# Minibinder designs against a putative leucine-rich repeat receptor-like kinase

The starting design was a helical minibinder of 77 residues, lying with its first and third helices against a putative leucine-rich repeat receptor-like protein kinase from fabids. Every structure and binding effect described here was computed, not measured.

Target sequence, possibly a single domain: MKVTEKCDVYSFGVVSLELLMGKHPQELLLSLQSGEDIDMLLTDVLDKRPAPPAGPVEQSLVLATSLSLACIHENPISRPTMHQVAAQLSAASTHMSPPASFHTLTLRNLMDML

Starting binder: MKEEQVLLLAKIIGVLFEAASLISSKASKKEKKKAVKELEELLEEVEEKHKKGEVSSSIEKAAKEAYEIAKEKLEKQ

A model of the two together, with the target as the first chain:
């Protein structure tokens, strides 16, 4: 059960990335394992439709992406539990102070937030 | 991506992980079934929006995958 929970977290992380990107994240997963693309901009990873300028929406995307990236960590011990992810997503802190600029955030920035 | 689509996406991800957390916990079977039913209701909403062109096929497919994963895990307990 506990070992399978960490495998389940990875699977749900992949599905969450697919939702965020609008496509299956296979190429991103491979790039992250090699470390080659962590300087990629968040805006380049997300579905390419323009987002409206709104702080709460941007914060929600940052949090969801950061947690999803943590779920796909190569080392299962480093992955959050599903409970930890759900708790962070459901917190009323969707109004947290944003990082300096949404359009300059990189995947490295998001991975370092956790 | 329009604000409404982003908020729906965030809701889908939140509900998905909440349901998965409950299914993986020592919660009662009744609570686990309720969580899966909430995913089913959300999937129905996503399917309706997809028919109206408000949600992409990729989002609908991912939501279906999330629901099937959660349902399969509940049934295997």
């Amino acid at each position: 059960m506990k070992v399978t929970e960490k495998c389940d977290v990875y699977s749900f992380g992949v599905v969450s990335l697919e939702l965020l990107m609008g496509k299956h994240p296979q190429e991103l997963l491979l790039s992250l394992q090699s470390g080659e693309d962590i300087d990629m901009l968040l805006t380049d990873v997300l579905d390419k439709r323009p987002a409206p300028p709104a702080g709460p929406v941007e914060q929600s995307l940052v949090l969801a992406t950061s947690l999803s990236l943590a779920c796909i960590h190569e080392n299962p011990i480093s992955r959050p539990t599903m409970h930890q992810v759900a708790a962070q997503l459901s917190a009323a802190s969707t109004h947290m102070s944003p990082p300096a600029s949404f359009h300059t955030l990189t995947l490295r920035n998001l991975m370092d937030m956790l | 991506m329009k604000e409404e689509q982003v908020l729906l996406l965030a809701k889908i991800i939140g509900v998905l992980f909440e349901a998965a957390s409950l299914i993986s916990s020592k919660a009662s079977k009744k609570e686990k079934k309720k969580a899966v039913k909430e995913l089913e209701e959300l999937l129905e909403e996503v399917e309706e929006k997809h028919k109206k062109g408000e949600v992409s096929s990729s989002i609908e497919k991912a939501a279906k995958e999330a629901y099937e994963i959660a349902k399969e895990k509940l049934e295997k307990q």

Binder helix 1 covered a hydrophobic stretch of the target. Its V6 lay against target V57 and L61, I13 against S16, L19 and L20, and F17 among F12, C71, V85, A86 and L89. On helix 3, binder A62 touched target L19, I69 rested on F12, and K73 formed a salt bridge with D8.

## 1. F17->N and A66->Y

With F17->N and A66->Y, interaction with the target was predicted to be disfavoured. The design had no reliable pose, so its contacts could not be read. Binder F17 had occupied a hydrophobic pocket, a poor setting for a small amide, while A66 had only grazed target F12 and V15. Either edit could have been responsible.

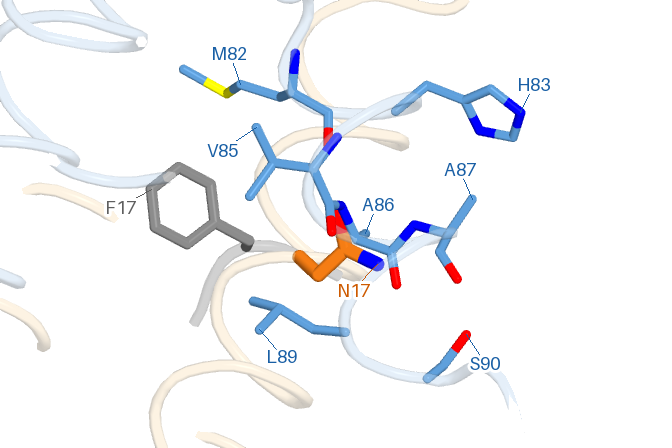
F17->N laid onto the earlier pose near target M82, V85, A86 and L89, with the old side chain gray, the new one orange and target residues blue. The close-ups each come from a single predicted structure, whose polar contacts are dashed; only those that persist from model to model count as bonds in the text.

## 2. L16->R and A20->L

The L16->R, A20->L design had weaker predicted binding than the current lead, and no dependable pose. Both original residues had rested on target F12, with A20 also touching M82. Burying a charge or crowding this surface could each have hurt.

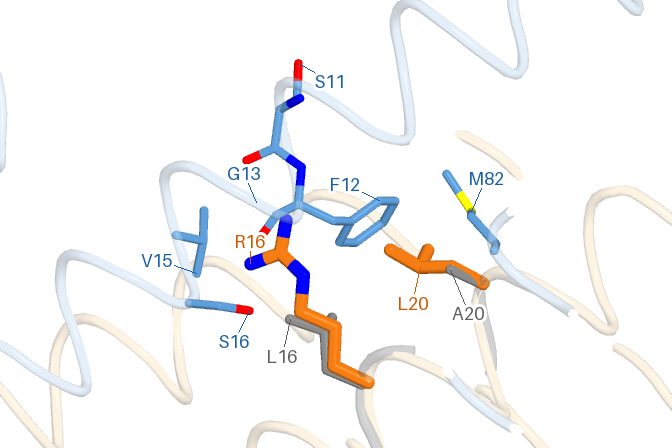
L16->R and A20->L laid onto the earlier pose near target F12, V15, S16 and M82.

## 3. V6->A and S24->Q

The V6->A, S24->Q design showed improved predicted binding and became the current lead. Binder A6 kept valine's contacts with target V57 and L61. Where S24 had hardly reached target M82, the longer Q24 packed against it and hydrogen-bonded to D8. That reach may have explained the gain, though neither edit was tested alone.

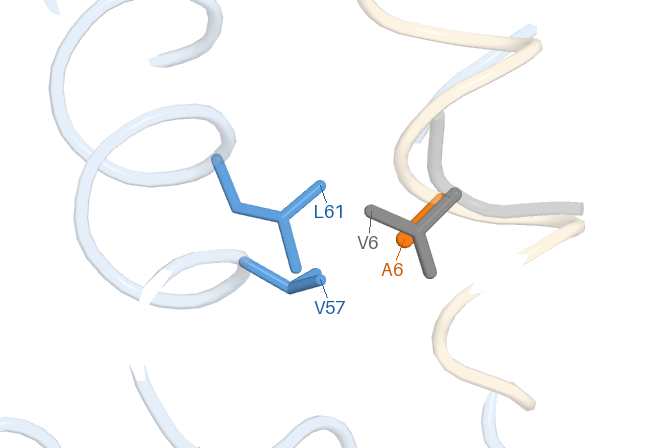
V6->A beside target V57 and L61.

## 4. F17->M

Built from the current lead, the F17->M design was predicted to be by far the weaker binder. The ring had contacted target F12, C71, M82, V85 and A86, whereas methionine gave no trustworthy pose. Hydrophobicity alone was apparently not enough, and the pocket may have needed the broad, rigid shape of phenylalanine.

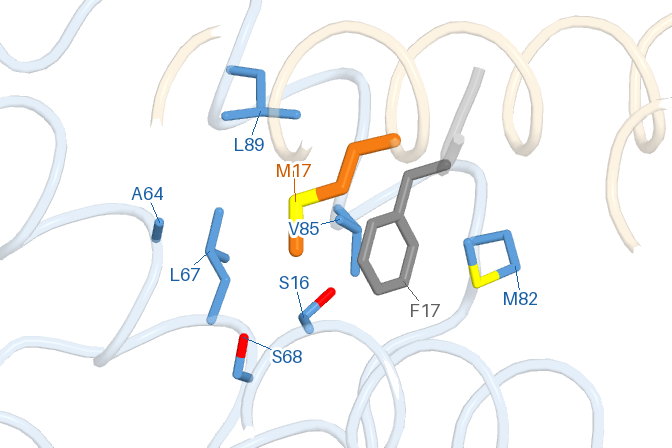
F17->M among target S16, L67, M82, V85 and L89.

## 5. A62->Y

With A62->Y in place, the binder was predicted to bind much better, and this design took the lead. Alanine had touched only target L19. Tyrosine spread across target E18, L19 and K23 and hydrogen-bonded to the backbone of H24. A ring tipped with a hydroxyl seemed well suited to this junction of helix and loop, which offered both packing surface and a polar partner.

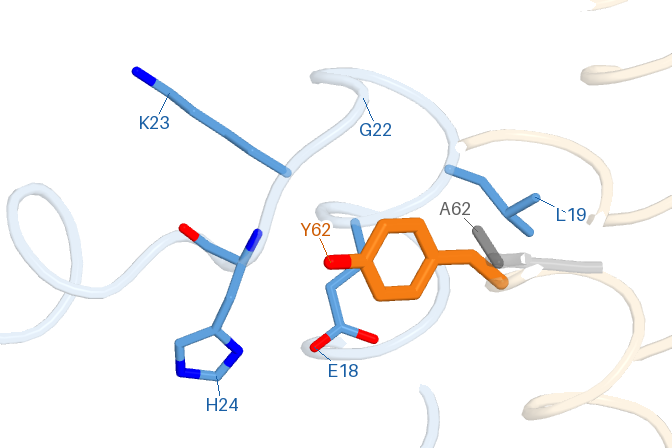
A62->Y beside target E18, L19, K23 and H24.

## 6. A10->I and I69->L

Given A10->I and I69->L, the binder was expected to bind better, and both edits were carried forward. Binder A10 had scarcely met target S60, but I10 packed against S60 and L61. Binder L69 kept the contact with target F12 and added S11. The extra packing, from either edit or both, presumably outweighed losing the hydrogen bond from binder Q24 to target D8.

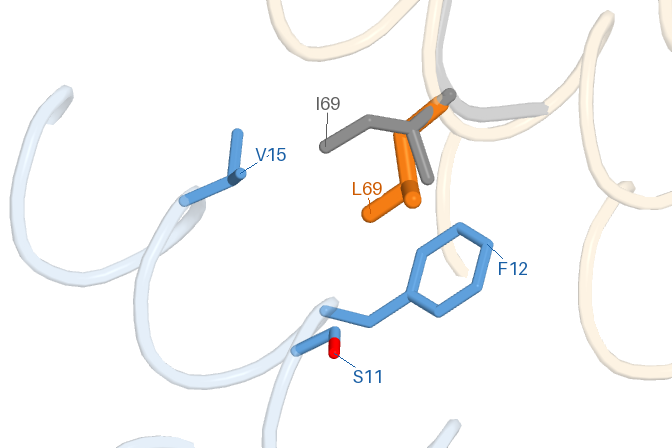
I69->L beside target S11, F12 and V15.

## 7. E18->Q and A63->L

Under E18->Q and A63->L, predicted interaction was essentially unaffected, and neither edit was kept. Before and after, binder position 18 only brushed target A86, and position 63 only brushed L19. Both seemed too peripheral for charge or size to matter much.

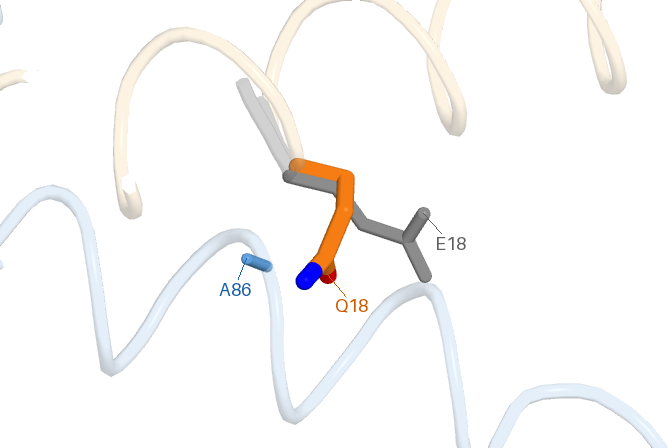
E18->Q near target A86.

## 8. Y62->K

Modelled binding of the Y62->K design was weaker than that of the current lead. Lysine still lay along target E18, L19 and K23, but the hydrogen bond to the H24 backbone was gone, and no salt bridge with E18 replaced it. Losing the ring and its bond, or placing a positive charge near target K23, may have been the cost.

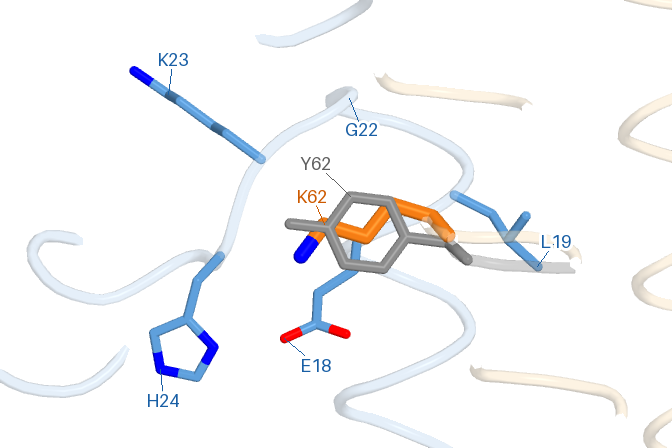
Y62->K beside target E18, L19, K23 and H24.

## 9. I10->L and A20->G

The I10->L, A20->G design showed about the same predicted binding and was set aside. Leucine took over isoleucine's contacts with target S60 and L61. Glycine largely gave up alanine's packing on target F12 and M82, while binder Q5 gained a hydrogen bond to target R49. The swaps were either individually tolerated or offset each other.

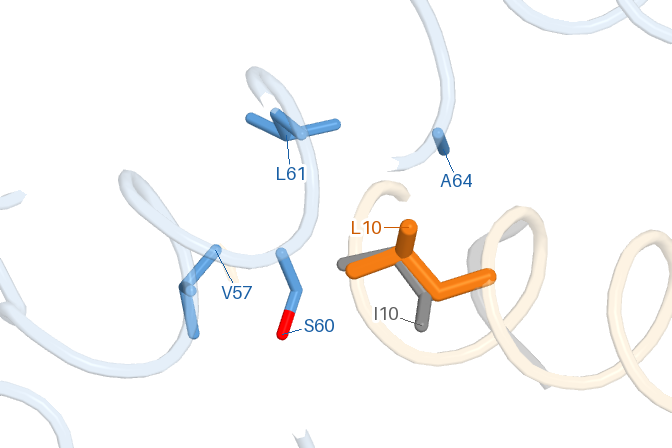
I10->L beside target V57, S60 and L61.

## 10. I13->L and Y62->S

The I13->L, Y62->S design was computed to be neither clearly stronger nor weaker, so the current lead stood. Binder S62 still touched target E18 and L19 but lost K23 and the bond to H24. Binder L13 reached target S16, L19 and L20, where I13 in the current lead touched only L20. That wider coverage may have compensated, although binder F17 also lost contact with target F12 and C71. Tyrosine was evidently dispensable in this combination.

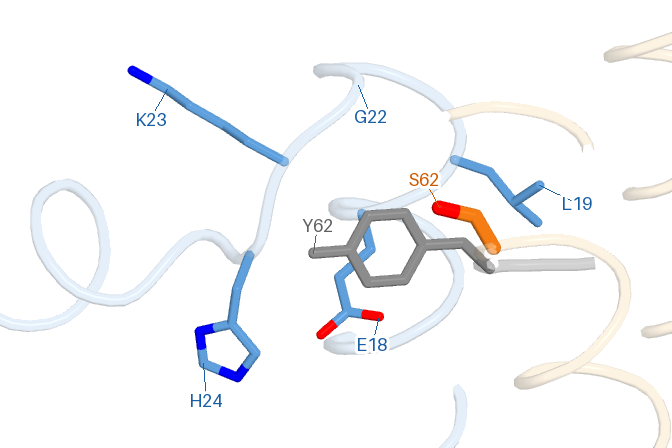
Y62->S beside target E18, L19, K23 and H24.

## 11. A6->E and I10->S

With A6->E and I10->S, the binder was predicted to bind far worse, and no credible pose emerged. Both original residues had packed on target L61, with I10 also on S60. A carboxylate and a small hydroxyl were probably poor cover for this nonpolar patch, though their effects could not be separated.

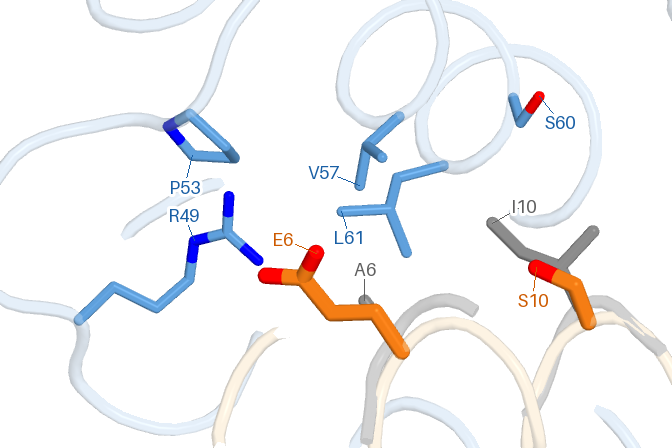
A6->E and I10->S laid onto the earlier pose near target V57, S60 and L61.

## 12. A20->G and S56->T

Given A20->G and S56->T, the binder was expected to bind better, and this became the current lead. Binder G20 made only glancing contact with target F12 and M82, where alanine had packed. In a binder loop, T56 just reached target R49, whereas serine had made no lasting contact. These changes did not explain the gain. A20->G had also appeared in the neutral design 9, so neither edit could be credited alone.

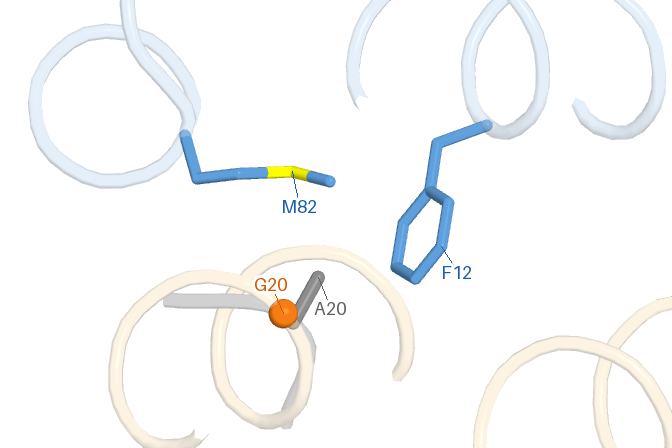
A20->G beside target F12 and M82.

## 13. E18->K

Under E18->K, predicted interaction was about unchanged, and the edit was dropped. Like glutamate, lysine only skimmed target A86. Together with design 7, this suggested that charge mattered little at binder position 18.

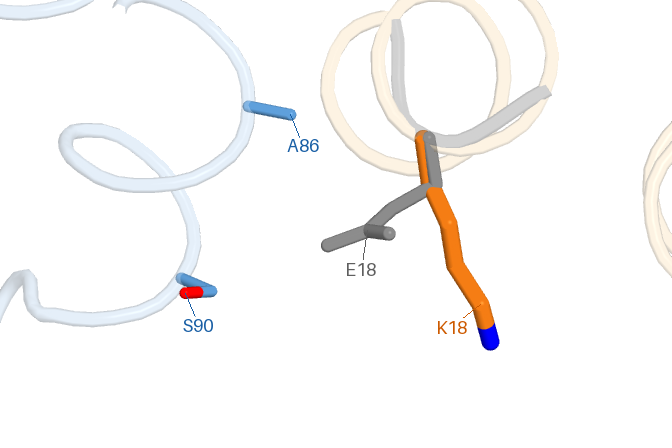
E18->K near target A86 and S90.

## 14. F17->G

The F17->G design had weaker computed binding than the current lead. Phenylalanine had packed against target F12, C71, M82, V85, A86 and L89, while glycine barely reached F12, M82 and A86. Helix 3 also lost packing, from binder L69 to target S11 and F12 and from K73 to D8. The ring thus seemed to help seat both helices. The contacts did not reveal why the predicted loss was milder than with methionine.

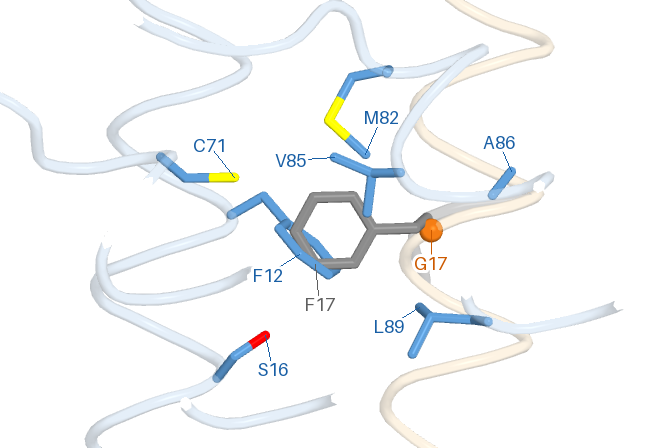
F17->G among target F12, C71, M82, V85, A86 and L89.

## 15. G14->A

The G14->A design showed essentially unchanged predicted binding and was not kept. The added methyl group turned a marginal contact with target L89 into packing, apparently too small an addition to matter.

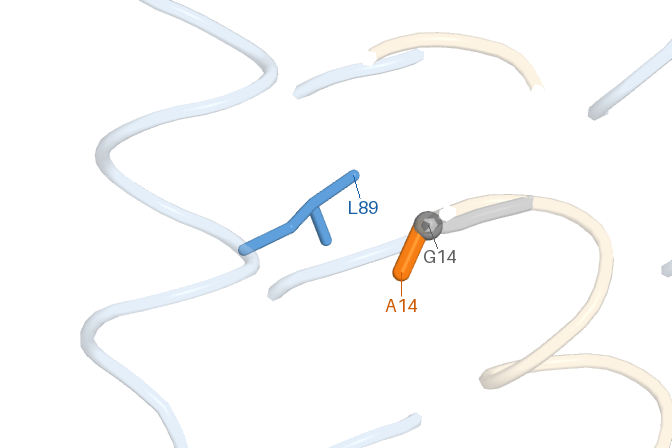
G14->A beside target L89.

## 16. G20->Y and K73->N

The G20->Y, K73->N design was predicted to be much the weaker binder. Binder Y20 packed on target F12 and M82, which glycine had only grazed. However, N73 lost lysine's salt bridge with target D8 and its packing on D8 and F12. Binder Q24 also lost its contacts with target E5, and M1 its backbone hydrogen bond to D47. The missing salt bridge, a bulky ring displacing the helix, or both may have been responsible.

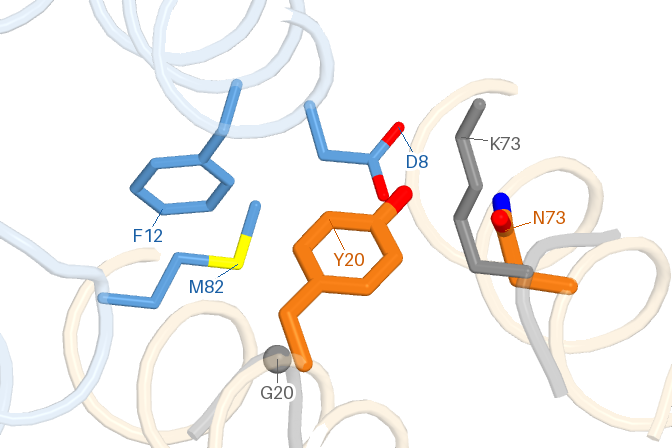
G20->Y and K73->N near target D8, F12 and M82.

## The final design

Design 12 was the best overall, with a confidently modelled interface and far better predicted binding than the start. It carried V6->A, A10->I, A20->G, S24->Q, S56->T, A62->Y and I69->L.

Final binder: MKEEQALLLIKIIGVLFEAGSLIQSKASKKEKKKAVKELEELLEEVEEKHKKGEVTSSIEKYAKEAYELAKEKLEKQ

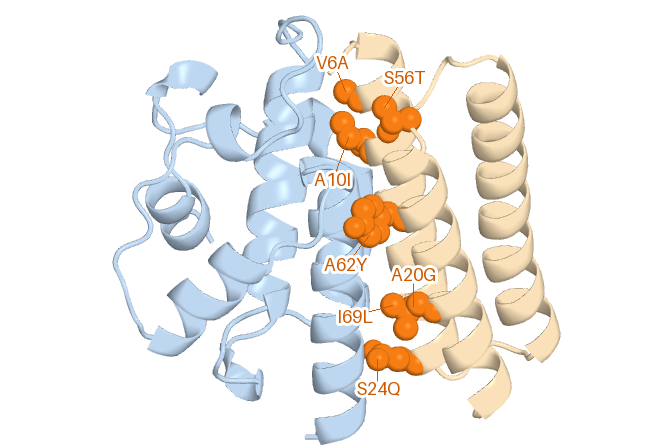
The final complex, with the target pale blue, the binder pale orange and side chains that differ from the start as orange spheres.

## What the target wants

The predictions favoured phenylalanine at binder position 17, in the pocket between target F12, C71, M82, V85, A86 and L89. Every design that replaced it fared worse. They also favoured nonpolar cover along helix 1: alanine at 6 and isoleucine or leucine at 10 against target L61, an aliphatic residue at 13 against L20, and leucine at 16 against F12.

On helix 3, the clearest single predicted gain came from tyrosine at 62, reaching the target H24 backbone, although serine held level when paired with I13->L. Binder L69 on target F12, K73 paired with D8, and Q24 near E5 and M82 completed the favoured interface, though none was tested alone. Binder positions 14, 18 and 63 appeared tolerant of the edits tried.

The predictions argued against lysine at 62. On the evidence of paired edits only, they also disfavoured polar or charged residues at 6, 10 and 16, anything bulky at 20, and giving up the salt bridge at 73.